The target is a nucleotidyltransferase domain-containing protein from Cyanophyceae: MTSAAAPPIEQRLQRMAAVIRQRIPAAEVRLFGSRARGTAGPKSDIDLLITAPDAWLEGHHRFEVLNQLWDELAQADVSLDLLLYSQQECVERRHWRSHVIGRAYREGRLLDGAL

The starting antibody Fv, numbered sequentially along each chain, is: VH: EVQLVESGGGLVQPGGSLRLSCAASGFTILNRAMNWVRQAPGKGLEWVGEIQRRRDGGTTHYAESVKGRFTISRDDSKNSLYLQMNSLKTEDTAVYYCARALQGPGYIASRYGPLDPWGQGTTVTVSS VL: DIVMTQTPLSLSVTPGQPASISCKSSQSLLDSDGNTNLNWVLQKPGQSPQRLIYEVSNRFSGVPDRFSGSGSGTDFTLKISRVEAEDVGVYYCMQNFDLRTFGQGTKLEIK

The two are predicted to dock like this:
């Protein structure tokens, strides 16, 4: 029997993506790592790549926004990792074999932020 | 509000031991590297050591002046950081601060950045 | 260990006048992502240290714009364009390229 609501972990991920997009309008949020690969256990880390619009980053302090998000998105039971790159950086590096951006694009999936 | 509160300071004789605690509130230490920094009376700041987050291996590093005598530990479930100080010397007399490391945007060797916030400090006096 | 050297160690400034503090590292603080891992910390009298500037030139929120940082490689400068009474305290540079080390501190006083 399927519910109209997402599973607990998927609901948490979509809420996190919504918070990110509220702070960074038009950001893309990509889940990667074991949870995107389907190899995750209950205590597996949450790995998110945040791609911000180039124009938005020119007007904001990327470092401070990221650290605010670290605190705002923190989960008591699982570790979180947040990456924040521009659209241009992601376009340039999405096919790189040995870079985290390339890995996130190969194995990851977008979170649409539906609550 | 993001806060750190140190405790456990006091007067101890040379060769003695003392355990400091640092309680975090307003954020979880689970995702943060944590640091101890000290300041001897009338002197500047001296980094004491760090403990990385458990995800990064929970690795500790120490200043040479305390290596082998001090041990940093963390209890993420209690949101607390600890400093065990053994074989204390008079030159260990200082105010001890805990501090949170901020993080940069990607996977790089220097991802642990500046310290913010700092606690109020707890005073350790090592005297005969 | 990376040695951080500040000059001067003490500075006395007339209110409204500029101040400049130098910090030199024993090796480059530029990392492989192009970030320079040099920070400034202020300790006001009787207070805990507080963040001031990160990555050479970026002010933390709440830091007045009269504070500016500059430099590259191994040579860095903190400037205060117009010193105010609330700026008194000890200024430290700190590197986070390889673990952490502080400069000796520069005590700023009003004369």
């Amino acid at each position: 029997m399927t519910s109209a609501a997402a599973p607990p972990i998927e609901q948490r991920l979509q809420r996190m993506a919504a918070v990110i997009r509220q702070r960074i309008p038009a950001a893309e949020v990509r889940l990667f790592g074991s949870r995107a690969r389907g190899t995750a256990g209950p205590k597996s880390d949450i790995d998110l790549l945040i791609t911000a619009p180039d124009a938005w980053l020119e007007g904001h302090h990327r470092f401070e926004v990221l650290n605010q998000l670290w605190d705002e998105l923190a989960q008591a039971d699982v570790s979180l990792d947040l990456l924040l790159y521009s659209q241009q950086e992601c376009v340039e590096r999405r096919h790189w074999r040995s870079h985290v951006i390339g890995r996130a694009y190969r194995e990851g999936r977008l979170l649409d932020g539906a609550l | 509000e993001v806060q750190l509160v140190e405790s456990g300071g006091g007067l101890v004789q040379p060769g003695g031991s003392l355990r400091l605690s640092c309680a975090a509130s307003g954020f979880t230490i689970l995702n943060r590297a944590m640091n101890w920094v000290r300041q001897a009376p009338g002197k500047g700041l001296e980094w004491v050591g760090e403990i990385q987050r458990r995800r990064d291996g929970g690795t500790t590093h120490y200043a040479e002046s305390v290596k082998g005598r001090f041990t940093i530990s963390r209890d993420d479930s209690k949101n607390s950081l600890y400093l065990q100080m053994n074989s204390l010397k008079t030159e260990d007399t200082a105010v001890y601060y805990c501090a949170r490391a901020l993080q940069g945007p990607g996977y790089i060797a220097s991802r642990y950045g500046p310290l913010d916030p700092w606690g109020q400090g707890t005073t350790v006096t090592v005297s005969s | 260990d990376i040695v951080m050297t500040q000059t001067p160690l003490s500075l006395s400034v007339t209110p409204g006048q500029p101040a400049s503090i130098s910090c030199k590292s024993s090796q480059s603080l530029l990392d492989s992502d192009g970030n320079t891992n040099l920070n400034w910390v202020l300790q006001k009298p009787g207070q805990s240290p507080q963040r001031l500037i990160y990555e050479v030139s970026n002010r933390f929120s709440g830091v007045p714009d009269r504070f500016s940082g500059s430099g590259s490689g191994t040579d860095f400068t903190l400037k205060i364009s117009r010193v105010e009474a609330e700026d008194v305290g000890v200024y430290y540079c700190m590197q986070n390229f390889d673990l952490r080390t502080f400069g000796q501190g520069t005590k700023l006083e009003i004369k």

Every structure and effect described here comes from a computer prediction, not a measurement.

## Heavy Arg100 to His

Heavy Arg100, in CDR-H3, forms a salt bridge with target Asp71. The predicted verdict on replacing it with His is greatly reduced binding, so the starting design remains the parent sequence.

The mutant cannot be placed reliably on the target. Histidine is shorter and mostly uncharged, so it probably cannot maintain the bridge.

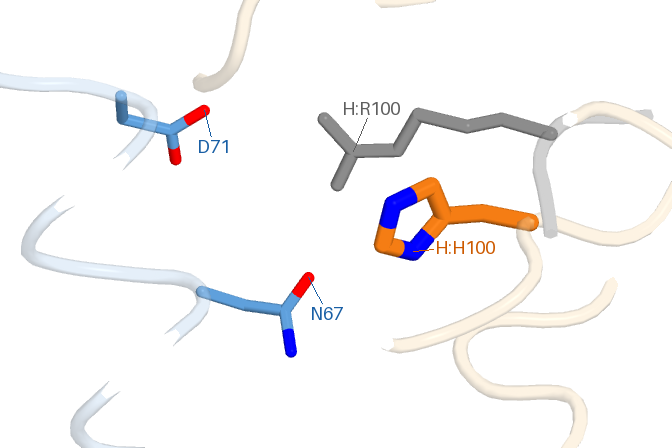
Heavy Arg100 to His, with the old side chain in gray, the new one in orange, and target Asn67 and Asp71 in blue. Dashes in these pictures mark polar contacts in a single prediction; the description keeps to bonds found in a majority of the models.

## Heavy Asn31 to Asp

In CDR-H1, heavy Asn31 rests against target Trp70 and Leu80 and hydrogen-bonds to the Leu80 backbone. With Asp here, the mutant is predicted to be a poorer binder than the parent sequence.

Asp keeps those contacts and adds a hydrogen bond to target Ser79. The cost of partly burying a negative charge may outweigh that gain.

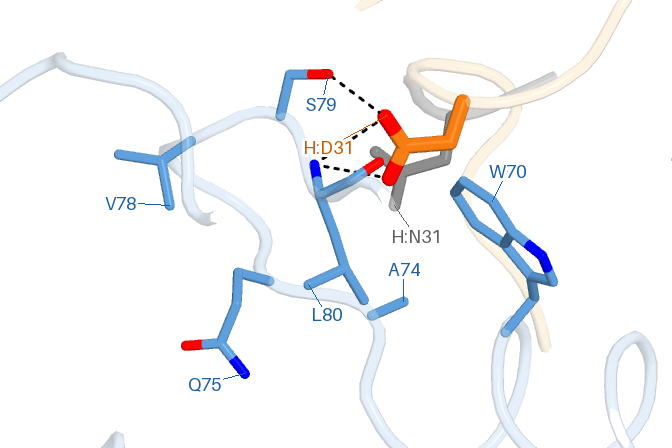
Heavy Asn31 to Asp, among target residues including Trp70, Ser79 and Leu80.

## Heavy Gly104 to Lys

Heavy Gly104, in CDR-H3, only grazes target Phe63 and Leu66. The thing to know about Lys here is that it strengthens the modelled interaction, and it joins the parent sequence.

Lys grazes the same two residues. The heavy Asn31 backbone gains a hydrogen bond to target Trp70, while heavy Pro105 lets go of target Leu84 and light Ser61 loses a hydrogen bond to target Glu64. These trades do not clearly explain the improvement.

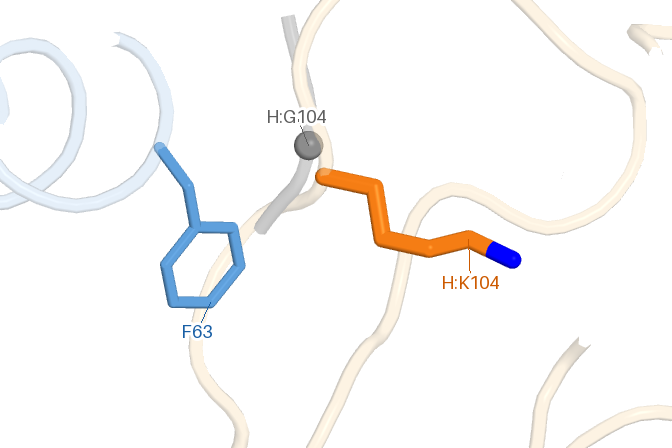
Heavy Gly104 to Lys, beside target Phe63.

## Heavy Gln103 to Leu

Next door, heavy Gln103 lies against target Trp70, and its backbone hydrogen-bonds to target Asn67. With Leu in its place, the antibody is expected to bind less readily, and the parent sequence stands.

Leu preserves both contacts, but heavy Asn31 and Arg32 lose some of theirs around target Trp70 and Leu80. The replacement may unsettle neighbouring CDR-H1.

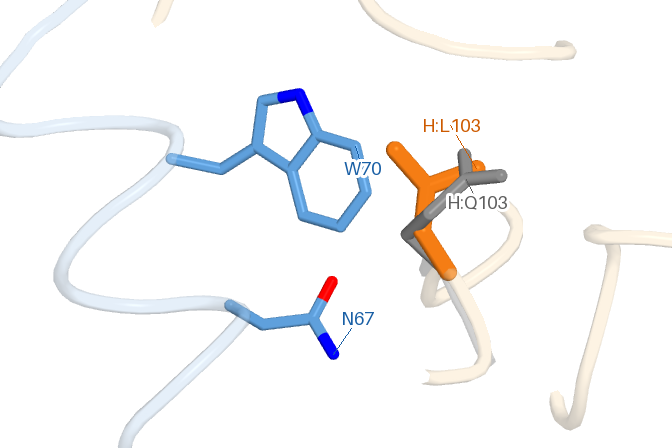
Heavy Gln103 to Leu, with target Asn67 and Trp70.

## Heavy Arg32 to Phe

Heavy Arg32, in CDR-H1, engages three target residues: it hydrogen-bonds to the side chain and backbone of Asn67, leans on Trp70 and forms a salt bridge with Asp71. The computed verdict on Phe is sharply reduced binding.

Only the contact with target Trp70 survives at this position. The likely problem is that a nonpolar ring supplies neither charge nor hydrogen-bond donors.

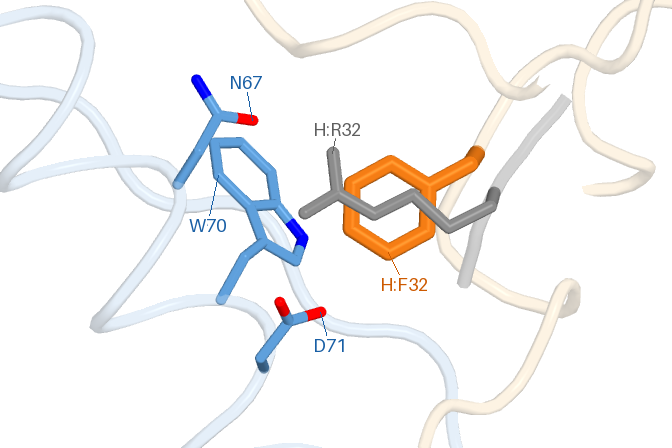
Heavy Arg32 to Phe, with target Asn67, Trp70 and Asp71.

## Heavy Leu102 to Ile

Heavy Leu102, in CDR-H3, nestles against target Phe63 and Asn67. The Ile mutant is predicted to be a far poorer binder than the parent sequence.

Ile touches the same residues, so the contacts leave the drop unexplained. Branching closer to the backbone may fit this spot badly.

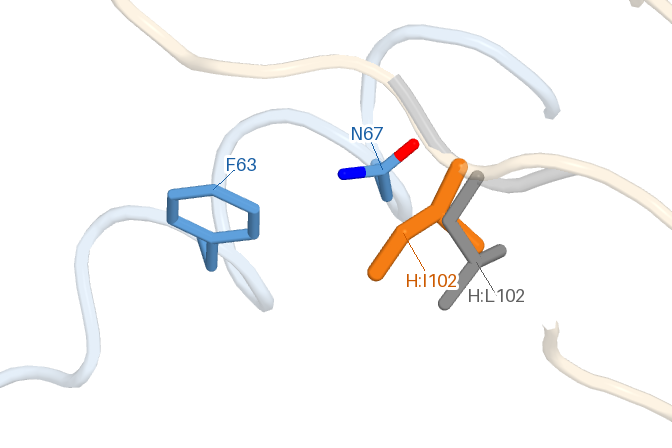
Heavy Leu102 to Ile, with target Phe63 and Asn67.

## Heavy Arg32 to Tyr

This mutant puts Tyr where heavy Arg32 meets target Asn67, Trp70 and Asp71. The replacement greatly weakens the modelled interaction.

Tyr lies against target Trp70 and hydrogen-bonds to Asp71, but the salt bridge and both bonds to Asn67 are gone. One hydroxyl seems a poor substitute for arginine's charged group and its several donors.

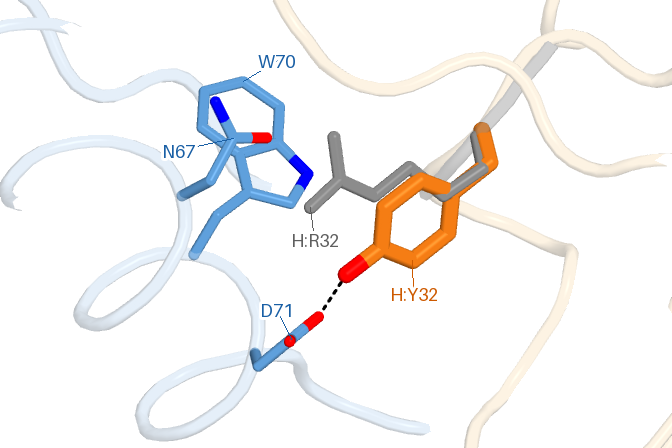
Heavy Arg32 to Tyr, with target Asn67, Trp70 and Asp71.

## Heavy Leu30 to Met

Heavy Leu30, in CDR-H1, touches target Ser79. With Met here, the antibody is expected to bind less readily.

Met settles against target Ala76 and Val78 instead. Holding its more flexible side chain still may cost more than the new packing returns.

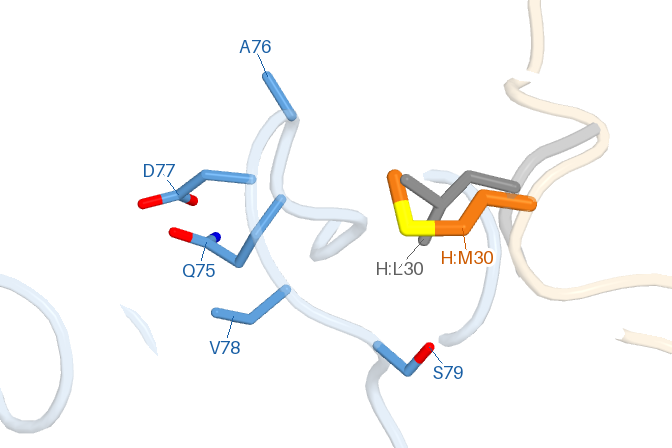
Heavy Leu30 to Met, along the target loop from Gln75 to Ser79.

## Heavy Arg53 to Leu, heavy Tyr107 to Arg, light Phe60 to Trp

Heavy Arg53, in CDR-H2, forms a salt bridge with target Asp81 and hydrogen-bonds to the target Leu80 backbone. Heavy Tyr107, in CDR-H3, touches target Val100, and light Phe60, in CDR-L2, touches target Phe63. The predicted verdict on changing them to Leu, Arg and Trp, respectively, is greatly reduced binding.

The antibody shifts, and neither new heavy residue holds a stable contact, although light Trp60 meets target Phe63 and Glu64. The lost salt bridge is a plausible cause, but the three effects cannot be separated.

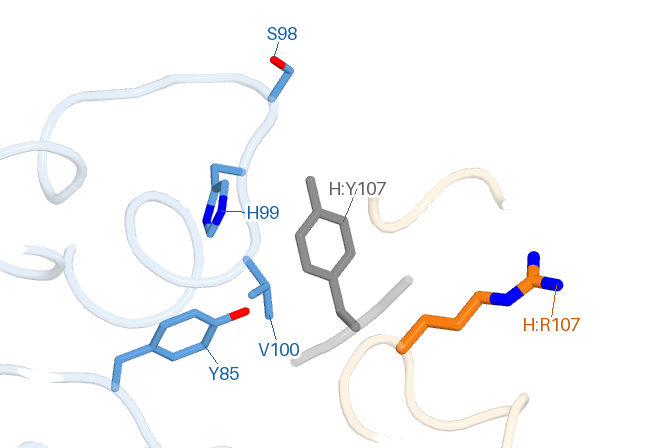
Heavy Tyr107 to Arg, with target Tyr85, Ser98, His99 and Val100.

## Heavy Gln103 to Tyr

Here Tyr replaces heavy Gln103, which contacts target Asn67 and Trp70. The mutant is predicted to be a much poorer binder than the parent sequence.

Both contacts persist, but heavy Leu30 and Asn31 lose contacts with target Ser79, Trp70 and Leu80. As with Leu, the cost seems to fall on CDR-H1, which the larger ring may disturb more.

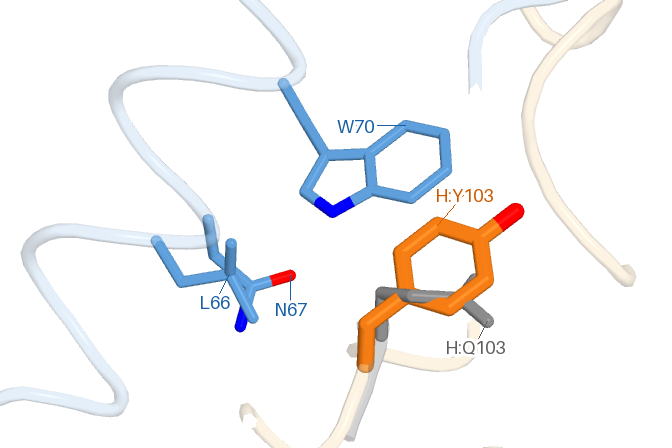
Heavy Gln103 to Tyr, with target Leu66, Asn67 and Trp70.

## Heavy Asn31 to Arg, heavy Gln103 to Phe, light Phe97 to Tyr

Heavy Asn31 hydrogen-bonds with target Trp70 and Leu80, heavy Gln103 contacts target Asn67 and Trp70, and light Phe97, in CDR-L3, has no lasting target contact. Replacing them with Arg, Phe and Tyr, respectively, severely weakens the computed interaction.

No reliable arrangement of the complex emerges. Two bulkier side chains might crowd target Trp70, but no single replacement can be blamed.

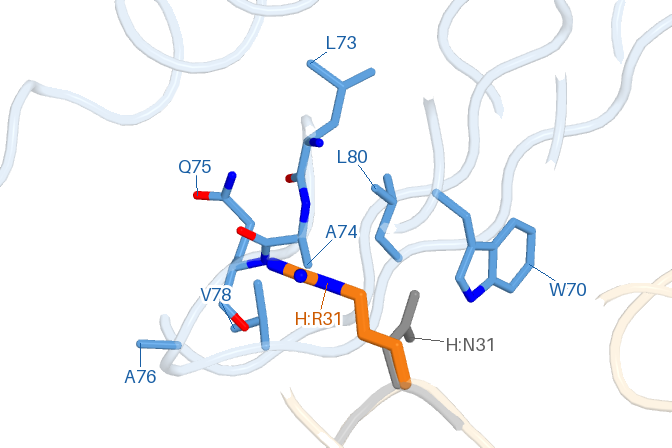
Heavy Asn31 to Arg, overlaid on the earlier design's pose, with target residues including Trp70, Ala74 and Leu80.

## Heavy Gly106 to Tyr

Heavy Gly106, in CDR-H3, just brushes target Leu83 and Tyr85. With Tyr here, the antibody is expected to bind about as before, and the parent sequence keeps Gly.

The ring lies against target Arg62 and Tyr85, and heavy Pro105 regains its backbone hydrogen bond with target Leu84. However, heavy Arg55 loses a salt bridge to target Asp81, and heavy Leu30 leaves target Ser79. Gains and losses appear to cancel.

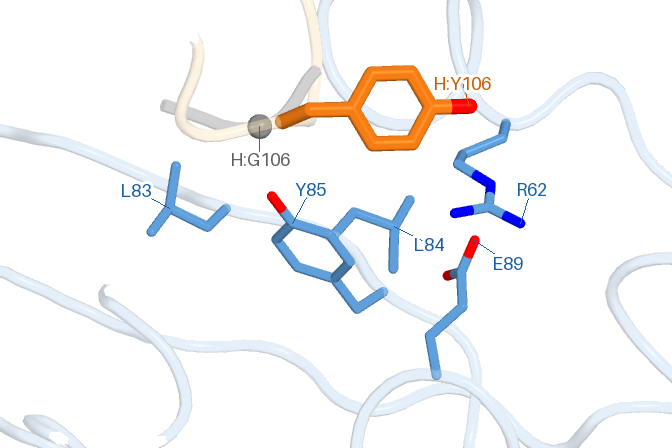
Heavy Gly106 to Tyr, with target residues including Arg62, Leu83 and Tyr85.

## Heavy Arg111 to Asn

Heavy Arg111, in CDR-H3, forms a salt bridge with target Asp81. The predicted verdict on Asn is reduced binding.

Asn makes no stable contact with the target, probably because it lacks both the reach and the charge to pair with that aspartate.

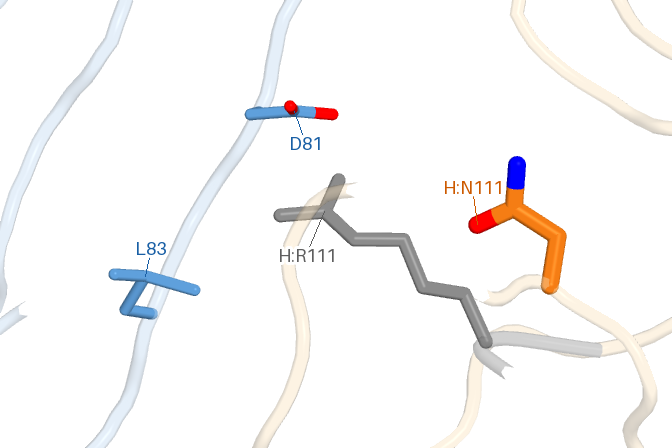
Heavy Arg111 to Asn, with target Asp81 and Leu83.

## Heavy Lys104 to Ser

Heavy Lys104 makes only glancing contact with target Phe63 and Leu66. The Ser mutant is predicted to be a far poorer binder than the parent sequence.

Ser makes the same faint contacts, so they offer no explanation. Since Lys outperforms both Gly and Ser, its length or positive charge may matter.

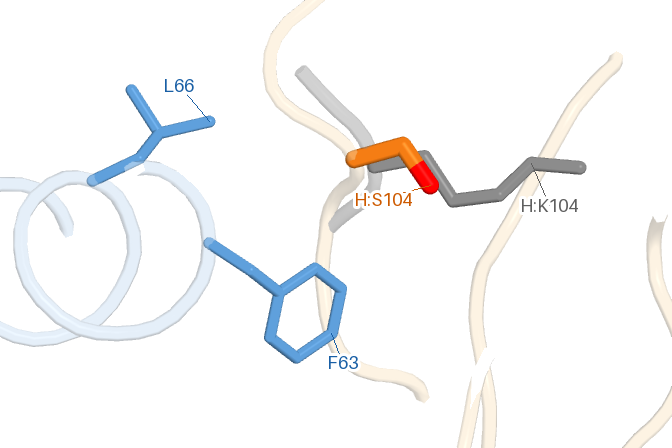
Heavy Lys104 to Ser, with target Phe63 and Leu66.

## Heavy Thr28 to Val, Gln52 to Lys and Gln103 to Leu

Heavy Thr28, in CDR-H1, skims target Ala74 and Gln75. Heavy Gln52, in CDR-H2, has no lasting target contact, and heavy Gln103 meets target Asn67 and Trp70. Changing them to Val, Lys and Leu, respectively, strengthens the modelled interaction, and all three enter the parent sequence.

Heavy Val28 sits against target Ala74, heavy Lys52 finds no stable target partner, and heavy Leu103 keeps the old contacts. Heavy Phe27, Lys104 and Pro105 gain packing against target Asp71, Phe63 and Tyr85, respectively, while CDR-H1 loses some contacts with target Trp70 and Ser79. Heavy Leu103 alone is unfavourable, so the gain presumably comes from the other replacements or from the combination.

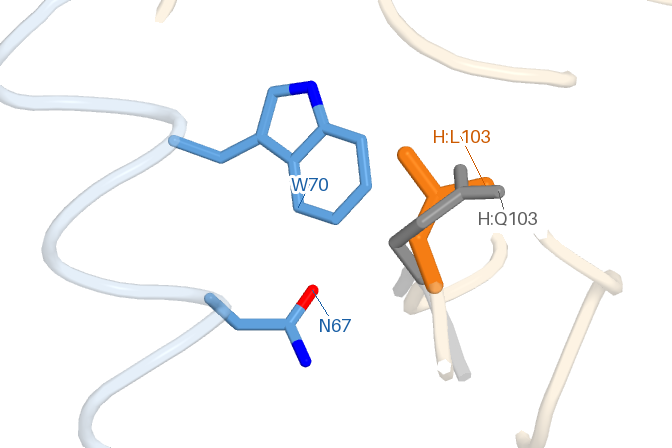
Heavy Gln103 to Leu in the triple mutant, with target Asn67 and Trp70.

## Heavy Arg32 to Leu, heavy Gly106 to Val, light Tyr54 to Val

Heavy Arg32 bonds with target Asn67 and Asp71, the heavy Gly106 backbone hydrogen-bonds to target Tyr85, and light Tyr54, in the framework, touches target Phe63. With Leu, Val and Val in their places, the antibody is expected to bind much less readily.

The new side chains rest against target Trp70, Tyr85 and Phe63, respectively, but make none of those polar bonds. Losing heavy Arg32 is the leading suspect, given the Phe and Tyr mutants, though the other replacements may contribute.

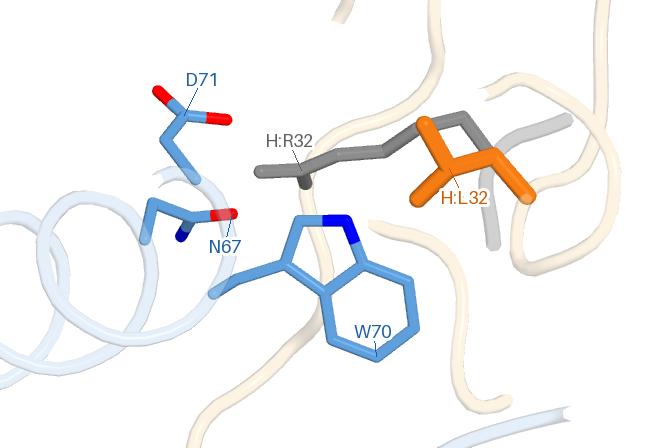
Heavy Arg32 to Leu, with target Asn67, Trp70 and Asp71.

## What this target wants

The best design carries four heavy-chain replacements: Thr28 to Val, Gln52 to Lys, Gln103 to Leu and Gly104 to Lys. It is predicted to bind far better than the start, with a confidently modelled interface.

Its sequence is: VH: EVQLVESGGGLVQPGGSLRLSCAASGFVILNRAMNWVRQAPGKGLEWVGEIKRRRDGGTTHYAESVKGRFTISRDDSKNSLYLQMNSLKTEDTAVYYCARALLKPGYIASRYGPLDPWGQGTTVTVSS VL: DIVMTQTPLSLSVTPGQPASISCKSSQSLLDSDGNTNLNWVLQKPGQSPQRLIYEVSNRFSGVPDRFSGSGSGTDFTLKISRVEAEDVGVYYCMQNFDLRTFGQGTKLEIK

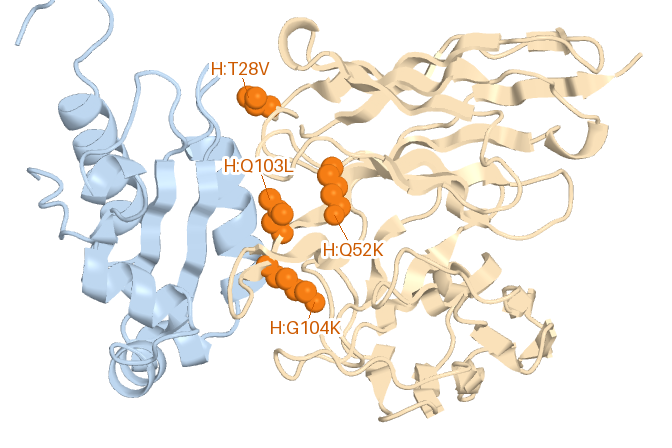
The final complex, with the target in pale blue, the antibody in pale orange and the side chains that differ from the start as orange spheres.

The predictions favour long, positive side chains facing the target's aspartates. Heavy Arg32 and Arg100 pair with target Asp71, heavy Arg53 with target Asp81, and heavy Arg55 with target Asp45 and Asp47. They also favour keeping heavy Arg111, along with a neutral Asn at heavy 31 to bond with the target Leu80 backbone.

Target Phe63 draws nonpolar packing from heavy Leu102 and Pro114 and light Tyr54 and Phe60. Leu is preferred to Ile at heavy 102, and Lys to small residues at heavy 104. Beside target Trp70, Leu at heavy 103 is favoured only in the mutant that also carries heavy Val28 and Lys52.

The predictions argue against trading interface arginines for neutral residues, or placing Met at heavy 30, Asp at heavy 31 or an aromatic ring at heavy 103. They also reward watching the neighbours, since a replacement can keep or add contacts of its own while loosening those in the next loop.